Client: My target is the bacterial small ribosomal subunit protein bS16. What chemical problem does its site pose?

Consultant: Its loops are rich in lysine and arginine, and they lie beside aromatic and aliphatic side chains and a partly polar helix. A binder has to accommodate positive charge, cover nonpolar surface and satisfy the polar groups it buries. All the structures and outcomes here come from computed models of the interface, not from measurements.

Client: The target sequence is MLKLRLTRLGRKKQPVYRIVAMEALGKRDGKAVAYLGTFNPLFAENQVKVNEEEVLKFLSNGAQPTQTVKSLLVKTGTWAKFEESKRK

My starting minibinder is SEEEKKALKNIFKFIGELIQEIAKKVEKGKDSKNYEKFKVMVDVLLSVFEKVKASEDDDKVDILFEMADAIVDAFENGGDEGFDKFKALLKKVQ

The predicted pose of the binder on its target:
Amino acid sequence: MLKLRLTRLGRKKQPVYRIVAMEALGKRDGKAVAYLGTFNPLFAENQVKVNEEEVLKFLSNGAQPTQTVKSLLVKTGTWAKFEESKRK
Amino acid sequence: SEEEKKALKNIFKFIGELIQEIAKKVEKGKDSKNYEKFKVMVDVLLSVFEKVKASEDDDKVDILFEMADAIVDAFENGGDEGFDKFKALLKKVQ
């Protein structure tokens, strides 16, 4: 099962993150299957960038986001689009 | 630097909002079997969050995300795995 989760890109005092799709094996050595976006709180605006087409593709195939990633997708409007796509 | 302080302020704002969302989710399930355990986990996470925020301890930010995700995983999936993960993460932050 794939999960959508955050991974740290930034160094100390630079909390920059990447949104990734990753296997949920419970082990720490999983490699990212896809890079889906970034969360960069250093920006004044547009702190979250999302590859929306790819995210929607993974979600439609059953990938499960962590609560942290879901929160980001709600903020970008991507979660709303996913919910709408299920009604079609 | 001023940029670093702003980034930490922004990330702590996001984490605070995330914890509020989790707290609301747990309260909606207040009649559930493990409600008191989840309420304790949220209270512990909030306490740790406030300490990390006050000290501006960037090294612990990732642990806060992992603890928050572990609560929701335990809450939604009903498994001891989420509880065990939360406990392990708490040890790392103490």

What does V61I/V72A do, on the binder's third helix?

Consultant: Predicted affinity is higher, so both mutations carry forward. Ile61 only grazes target Tyr17, as valine does, and Ala72 still rests against target Gln67. Binder Lys25 and Asp69 gain hydrogen bonds to Gln67, the latter to its backbone. The smaller alanine may let the helices settle closer, though the two mutations can't be separated.

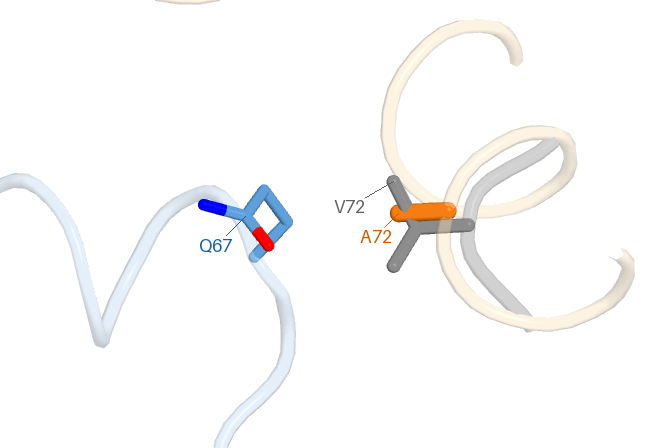
V72A beside target Gln67, with the old side chain gray, the new one orange and target residues blue. Each close-up shows one of several predicted models, with close polar atoms joined by dashes; the description keeps to bonds found in a majority of the models.

Client: And E3M/E17D, on the first helix?

Consultant: Computed binding is about the same, and neither is kept. Position 3 brushes target Leu42 either way. The shorter Asp17 loses the salt bridge to target Lys75, which suggests that this pair contributes little.

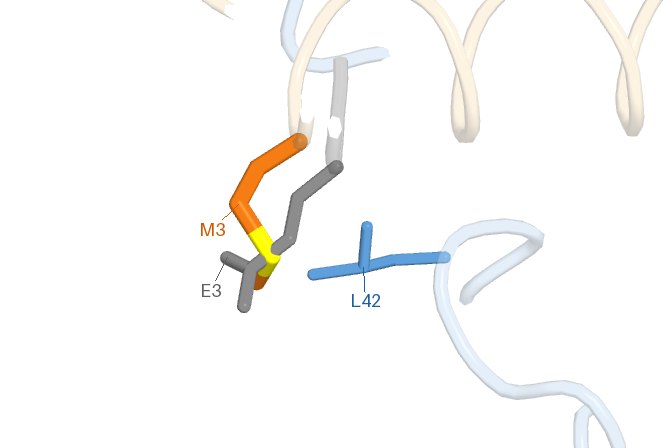
E3M near target Leu42.

Client: What about E17D/F65Q?

Consultant: Computed binding goes down relative to the best design so far. The Lys75 bridge disappears again, and Gln65 keeps contact with target Thr68 but leaves target Tyr17. Binder Phe14 and Glu21 also lose target Ser71. Since E17D is tolerated in the previous variant, the likelier cost is replacing a nonpolar ring with a polar amide.

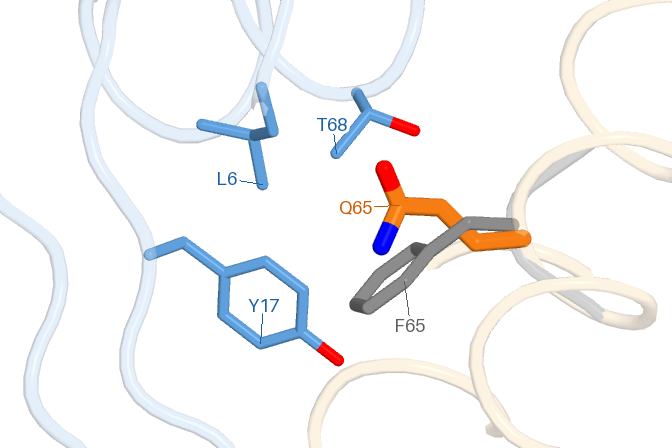
F65Q with target Leu6, Tyr17 and Thr68.

Client: How does A7S/D58A/F65M/E66D fare?

Consultant: It is computed to be favorable and becomes the best design so far. Ala58 gives up a salt bridge to target Arg8 and a backbone hydrogen bond to Lys13, yet still lies against Lys12 and Lys13. Asp66 gains a salt bridge to target Arg28, while Met65 keeps a nonpolar side chain on target Tyr17. Ser7 touches the target more lightly than alanine, but binder Glu3 and Lys6 now meet Leu42. No single mutation can take the credit.

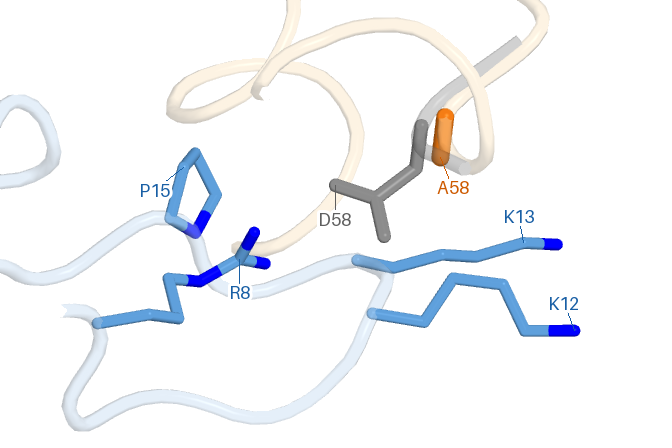
D58A with target Arg8, Lys12, Lys13 and Pro15.

Client: What does L18Q/A58W do to that design?

Consultant: Predicted affinity hardly moves, so it is set aside. Gln18 trades leucine's packing against target Gln67 for hydrogen bonds to Gln67 and Ser71, and the large Trp58 extends to target Pro15. Binder Lys6 and Phe14 lose some packing, so gains and losses may cancel.

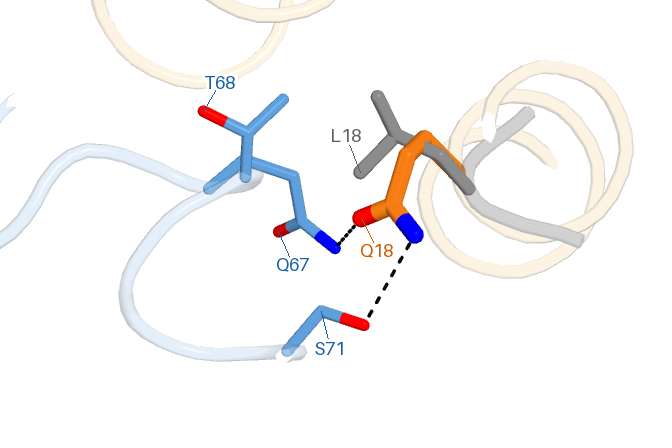
L18Q with target Gln67, Thr68 and Ser71.

Client: And S47D/E50N, on the second helix?

Consultant: It is computed to be neutral and isn't kept. Neither position makes lasting contact with the target, before or after.

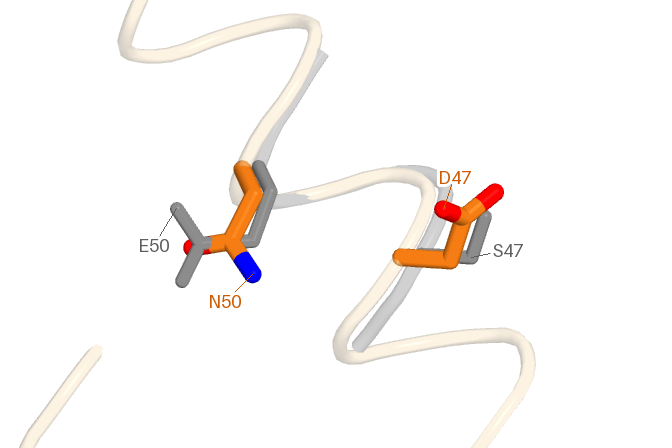
S47D and E50N, with no target residue close enough to draw.

Client: What happens with N10S/D69L?

Consultant: Computed binding goes down sharply, and no reliable bound arrangement emerges. In the best design so far, Asn10 hydrogen bonds to the backbone of target Pro41. Asp69 bonds to the backbone of target Gln67 and Thr68 and to the threonine side chain, a geometry typical of an acid capping the start of a helix. Leucine can't do that and serine may fall short, so either loss could matter.

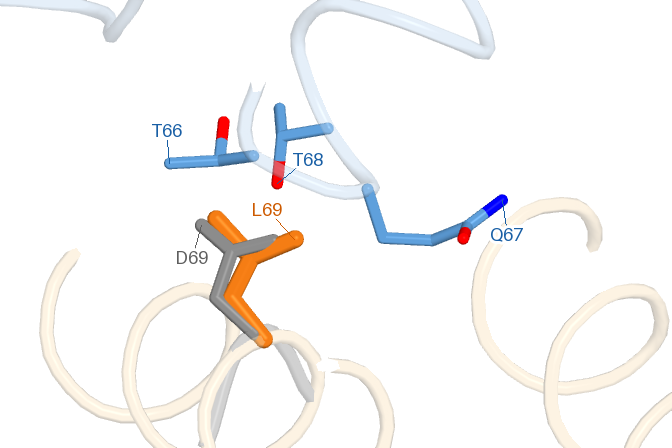
D69L with target Thr66, Gln67 and Thr68, the variant laid onto the earlier design's pose.

Client: And L8I/D69H?

Consultant: Predicted affinity is lower. Ile8 sits more firmly against target Lys13. His69 keeps a hydrogen bond to target Thr68 but loses those to the backbone, plausibly because its ring can't engage several donors as a carboxylate does.

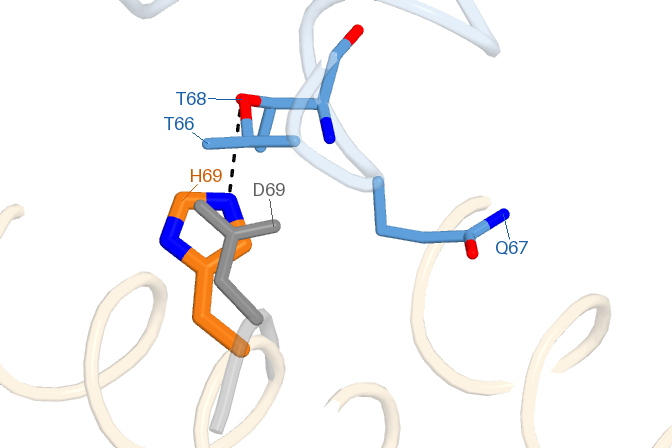
D69H with target Thr66, Gln67 and Thr68.

Client: What about E3L/K6D/I11Y/D62E?

Consultant: That combination is computed to be unfavorable. Leu3 and Asp6 both let go of target Leu42. Tyr11 gains a hydrogen bond to target Tyr17 but leaves Phe39, while Glu62 preserves aspartate's bonds to target Arg8 and Tyr17 without the packing against Arg8. Binder Asp59 also loses its bridge to Lys12, so the cost may be spread widely.

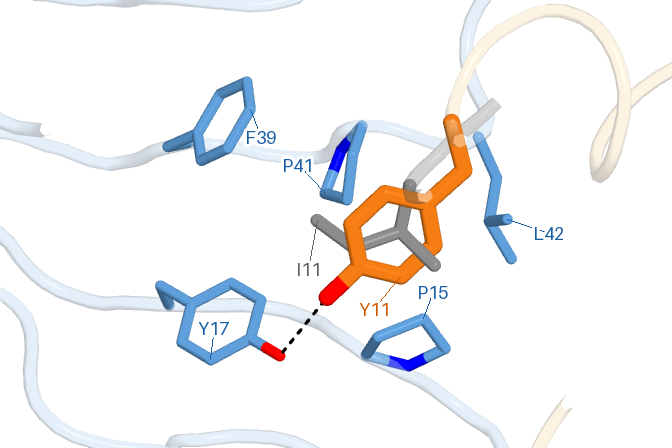
I11Y with target Pro15, Tyr17, Phe39, Pro41 and Leu42.

Client: And E4N/I22Y/D59E/D69A?

Consultant: Predicted affinity is much lower, and the binder's placement becomes too uncertain to describe new contacts. Asn4 lacks the charge with which Glu4 pairs with target Arg11, Tyr22 adds bulk by Gln67, and Glu59 lengthens the acid facing Lys12. Ala69 can't make aspartate's hydrogen bonds, a likely contributor given the other variants there.

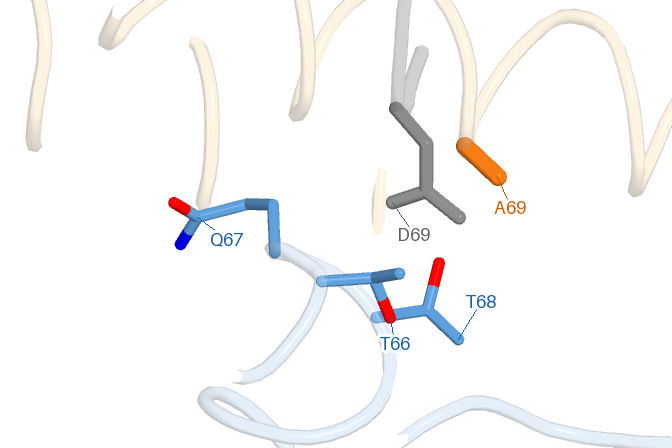
D69A with target Thr66, Gln67 and Thr68, the variant laid onto the earlier design's pose.

Client: How does E4L/E21R/D66Q/K85E compare?

Consultant: Computed binding goes down a long way. Leu4 and Gln66 lose the salt bridges to target Arg11 and Arg28, although Glu85, on the fourth helix, picks up Arg28. Arg21 still hydrogen bonds to target Ser71, but brings positive charge to an already basic surface. Poorer charge matching is a reasonable explanation.

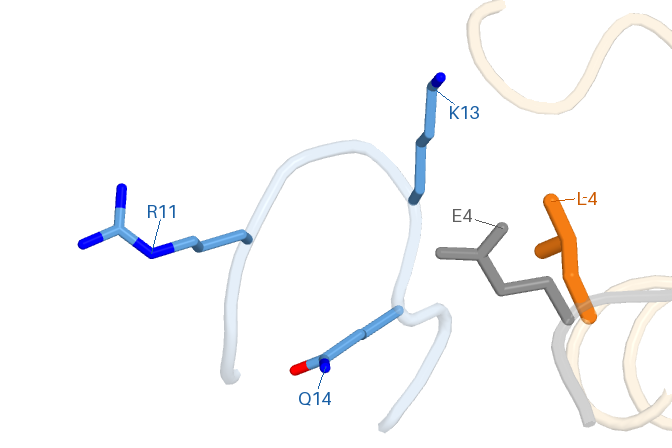
E4L with target Arg11, Lys13 and Gln14.

Client: What does I11V/D62Y do?

Consultant: It is computed to be strongly unfavorable. The shorter Val11 no longer reaches target Phe39. Tyr62 lies against target Arg8, but has neither the salt bridge nor the hydrogen bond to target Tyr17. Nonpolar and polar anchors are weakened together, so their shares are unclear.

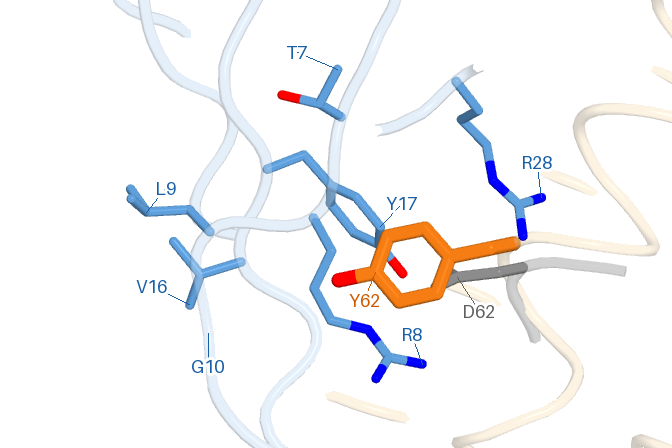
D62Y with target Thr7, Arg8, Leu9, Gly10, Val16, Tyr17 and Arg28.

Client: And I11F/L18R/D66L/K85R?

Consultant: Predicted affinity is far lower. Phe11 meets target Tyr17 in place of Phe39, and Leu66 abandons Arg28. Arg18 lies along target Gln67 and Ser71, adding positive charge, while position 85 stays out of contact. Tyrosine, valine and phenylalanine at 11 all miss Phe39, hinting that isoleucine's shape fits best.

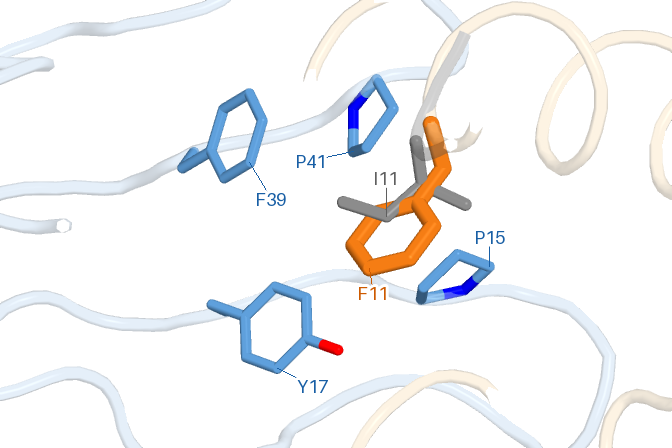
I11F with target Pro15, Tyr17, Phe39 and Pro41.

Client: What about D59S/D62W/D66E/D69L?

Consultant: Computed binding goes down steeply, with no dependable model of the complex. The third helix loses the acids that engage target Lys12, Arg8 and the start of the helix at Gln67, and the one facing Arg28 grows longer. That probably removes too much of its polar grip.

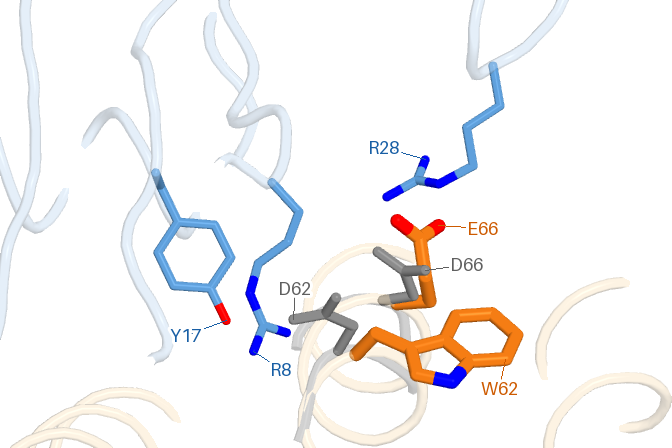
D62W and D66E with target Arg8, Tyr17 and Arg28, the variant laid onto the earlier design's pose.

Client: And F14V/D66Q?

Consultant: Predicted affinity is lower by a wide margin. Binder Phe14 spans target Phe39, Thr68, Ser71, Leu72 and Lys75, whereas valine reaches only Phe39, presumably leaving a hollow. Gln66 also forfeits the Arg28 salt bridge, so the ring's loss may not be the whole cause.

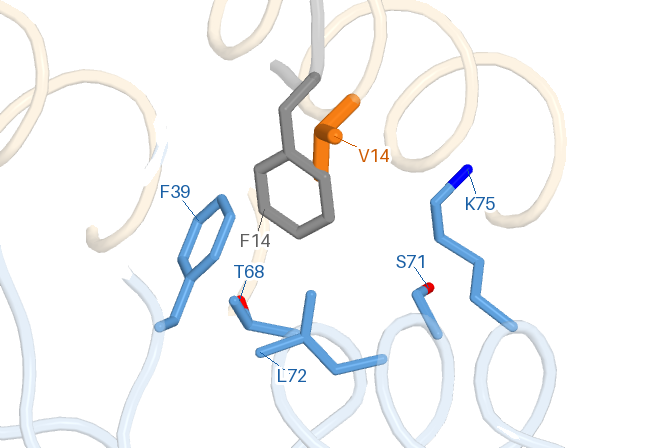
F14V with target Phe39, Thr68, Ser71, Leu72 and Lys75.

Client: How does L18Q/D69R fare?

Consultant: It is computed to be highly unfavorable, and the binder finds no well-defined position. L18Q, beside target Gln67, is tolerated alongside A58W, so suspicion falls on D69R. Arginine puts a long, positive hydrogen bond donor where the target's backbone appears to need an acceptor.

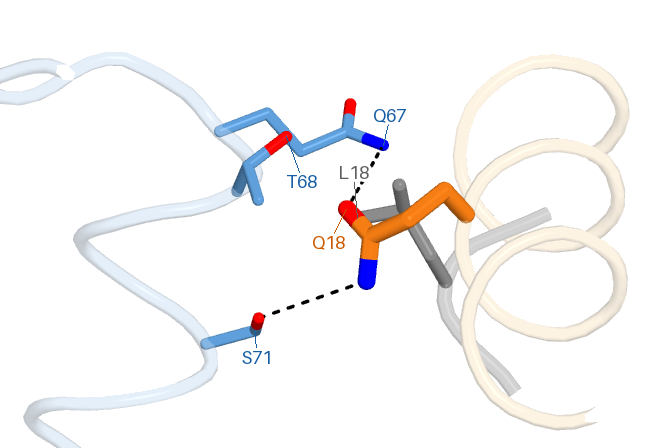
L18Q with target Gln67, Thr68 and Ser71.

Client: What happens with F14Y/I22V?

Consultant: Computed binding goes up, making this the best design so far. Tyr14 keeps a ring against target Phe39 and Leu72 and adds a hydrogen bond to the Thr68 backbone, though it no longer lies against Ser71 and Lys75. Val22 eases away from target Gln67, which now bonds to binder Glu21 instead of Lys25, and binder Asp73 pairs with target Lys3. The new hydroxyl is a plausible contributor, but it isn't isolated.

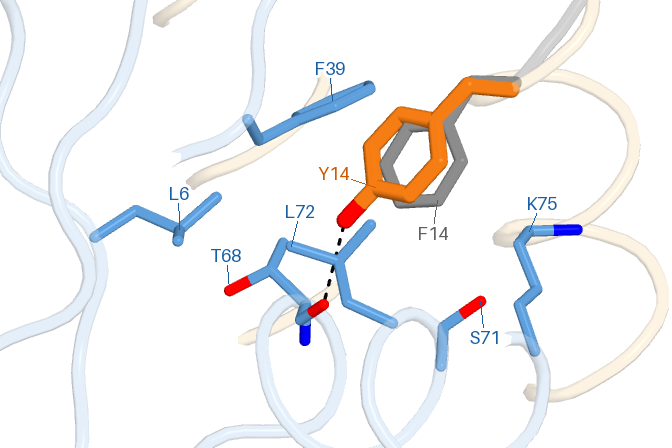
F14Y with target Leu6, Phe39, Thr68, Ser71, Leu72 and Lys75.

Client: And S7V/E17Y on top of that?

Consultant: Predicted affinity is lower. Val7 shifts from target Gln14 to Pro15 while keeping Leu42, and Tyr17 of the binder swaps the salt bridge to target Lys75 for packing against Lys75 and Ser71. Binder Glu21 loses its bond to Gln67. Losing the Lys75 bridge is tolerated in E3M/E17D, so added bulk may matter more, but the contacts don't settle it.

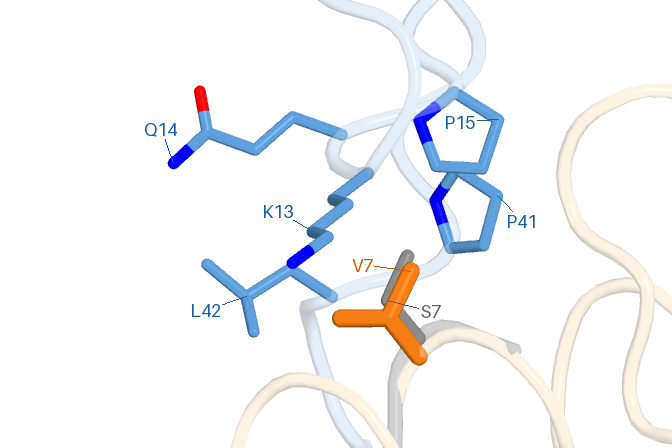
S7V with target Lys13, Gln14, Pro15, Pro41 and Leu42.

Client: What about K6R/D62S?

Consultant: It is computed to be unfavorable. Arg6 gains a hydrogen bond to the backbone of target Leu42, but the small, neutral Ser62 scarcely reaches target Arg8 and Tyr17. Losing aspartate's salt bridge and hydrogen bond probably outweighs that gain.

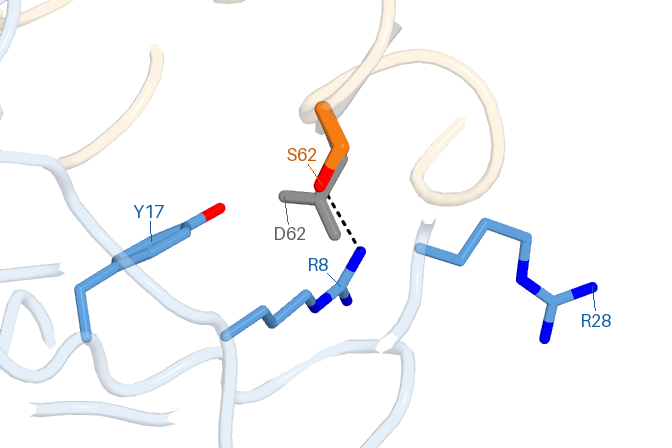
D62S with target Arg8, Tyr17 and Arg28.

Client: Which design comes out best overall?

Consultant: The one carrying A7S/F14Y/I22V/D58A/V61I/F65M/E66D/V72A. Its predicted affinity is much higher than the starting design's, and its interface is modelled with confidence.

Its sequence is SEEEKKSLKNIFKYIGELIQEVAKKVEKGKDSKNYEKFKVMVDVLLSVFEKVKASEDADKIDILMDMADAIADAFENGGDEGFDKFKALLKKVQ

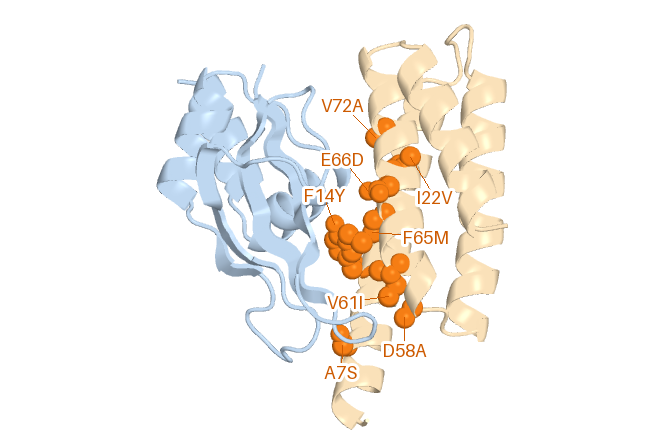
The whole final complex, with the target pale blue, the binder pale orange and side chains that differ from the start as orange spheres.

Client: So what does this target want from a binder?

Consultant: The predictions favor a nonpolar center flanked by well-placed acids, on the first and third helices. In the center, binder Ile11 fits target Pro15, Phe39 and Pro41. Position 14 wants an aromatic ring against Phe39 and Leu72, with tyrosine also bonding to the target's backbone, and a nonpolar residue such as Met65 covers target Tyr17.

Among the binder's acids, the evidence is strongest for Asp69, which bonds to target Gln67 and Thr68, and Asp62, which joins target Arg8 and Tyr17. Every variant replacing either has lower predicted affinity, though each carries other mutations too. Binder Glu4, Asp59 and Asp66 appear to help by pairing with target Arg11, Lys12 and Arg28. Not every salt bridge seems necessary, since those from binder positions 17 and 58 can be given up.

The predictions argue against replacing those key aspartates, shrinking position 14, reshaping position 11, making position 65 polar, or adding arginine opposite the target helix that begins at Gln67.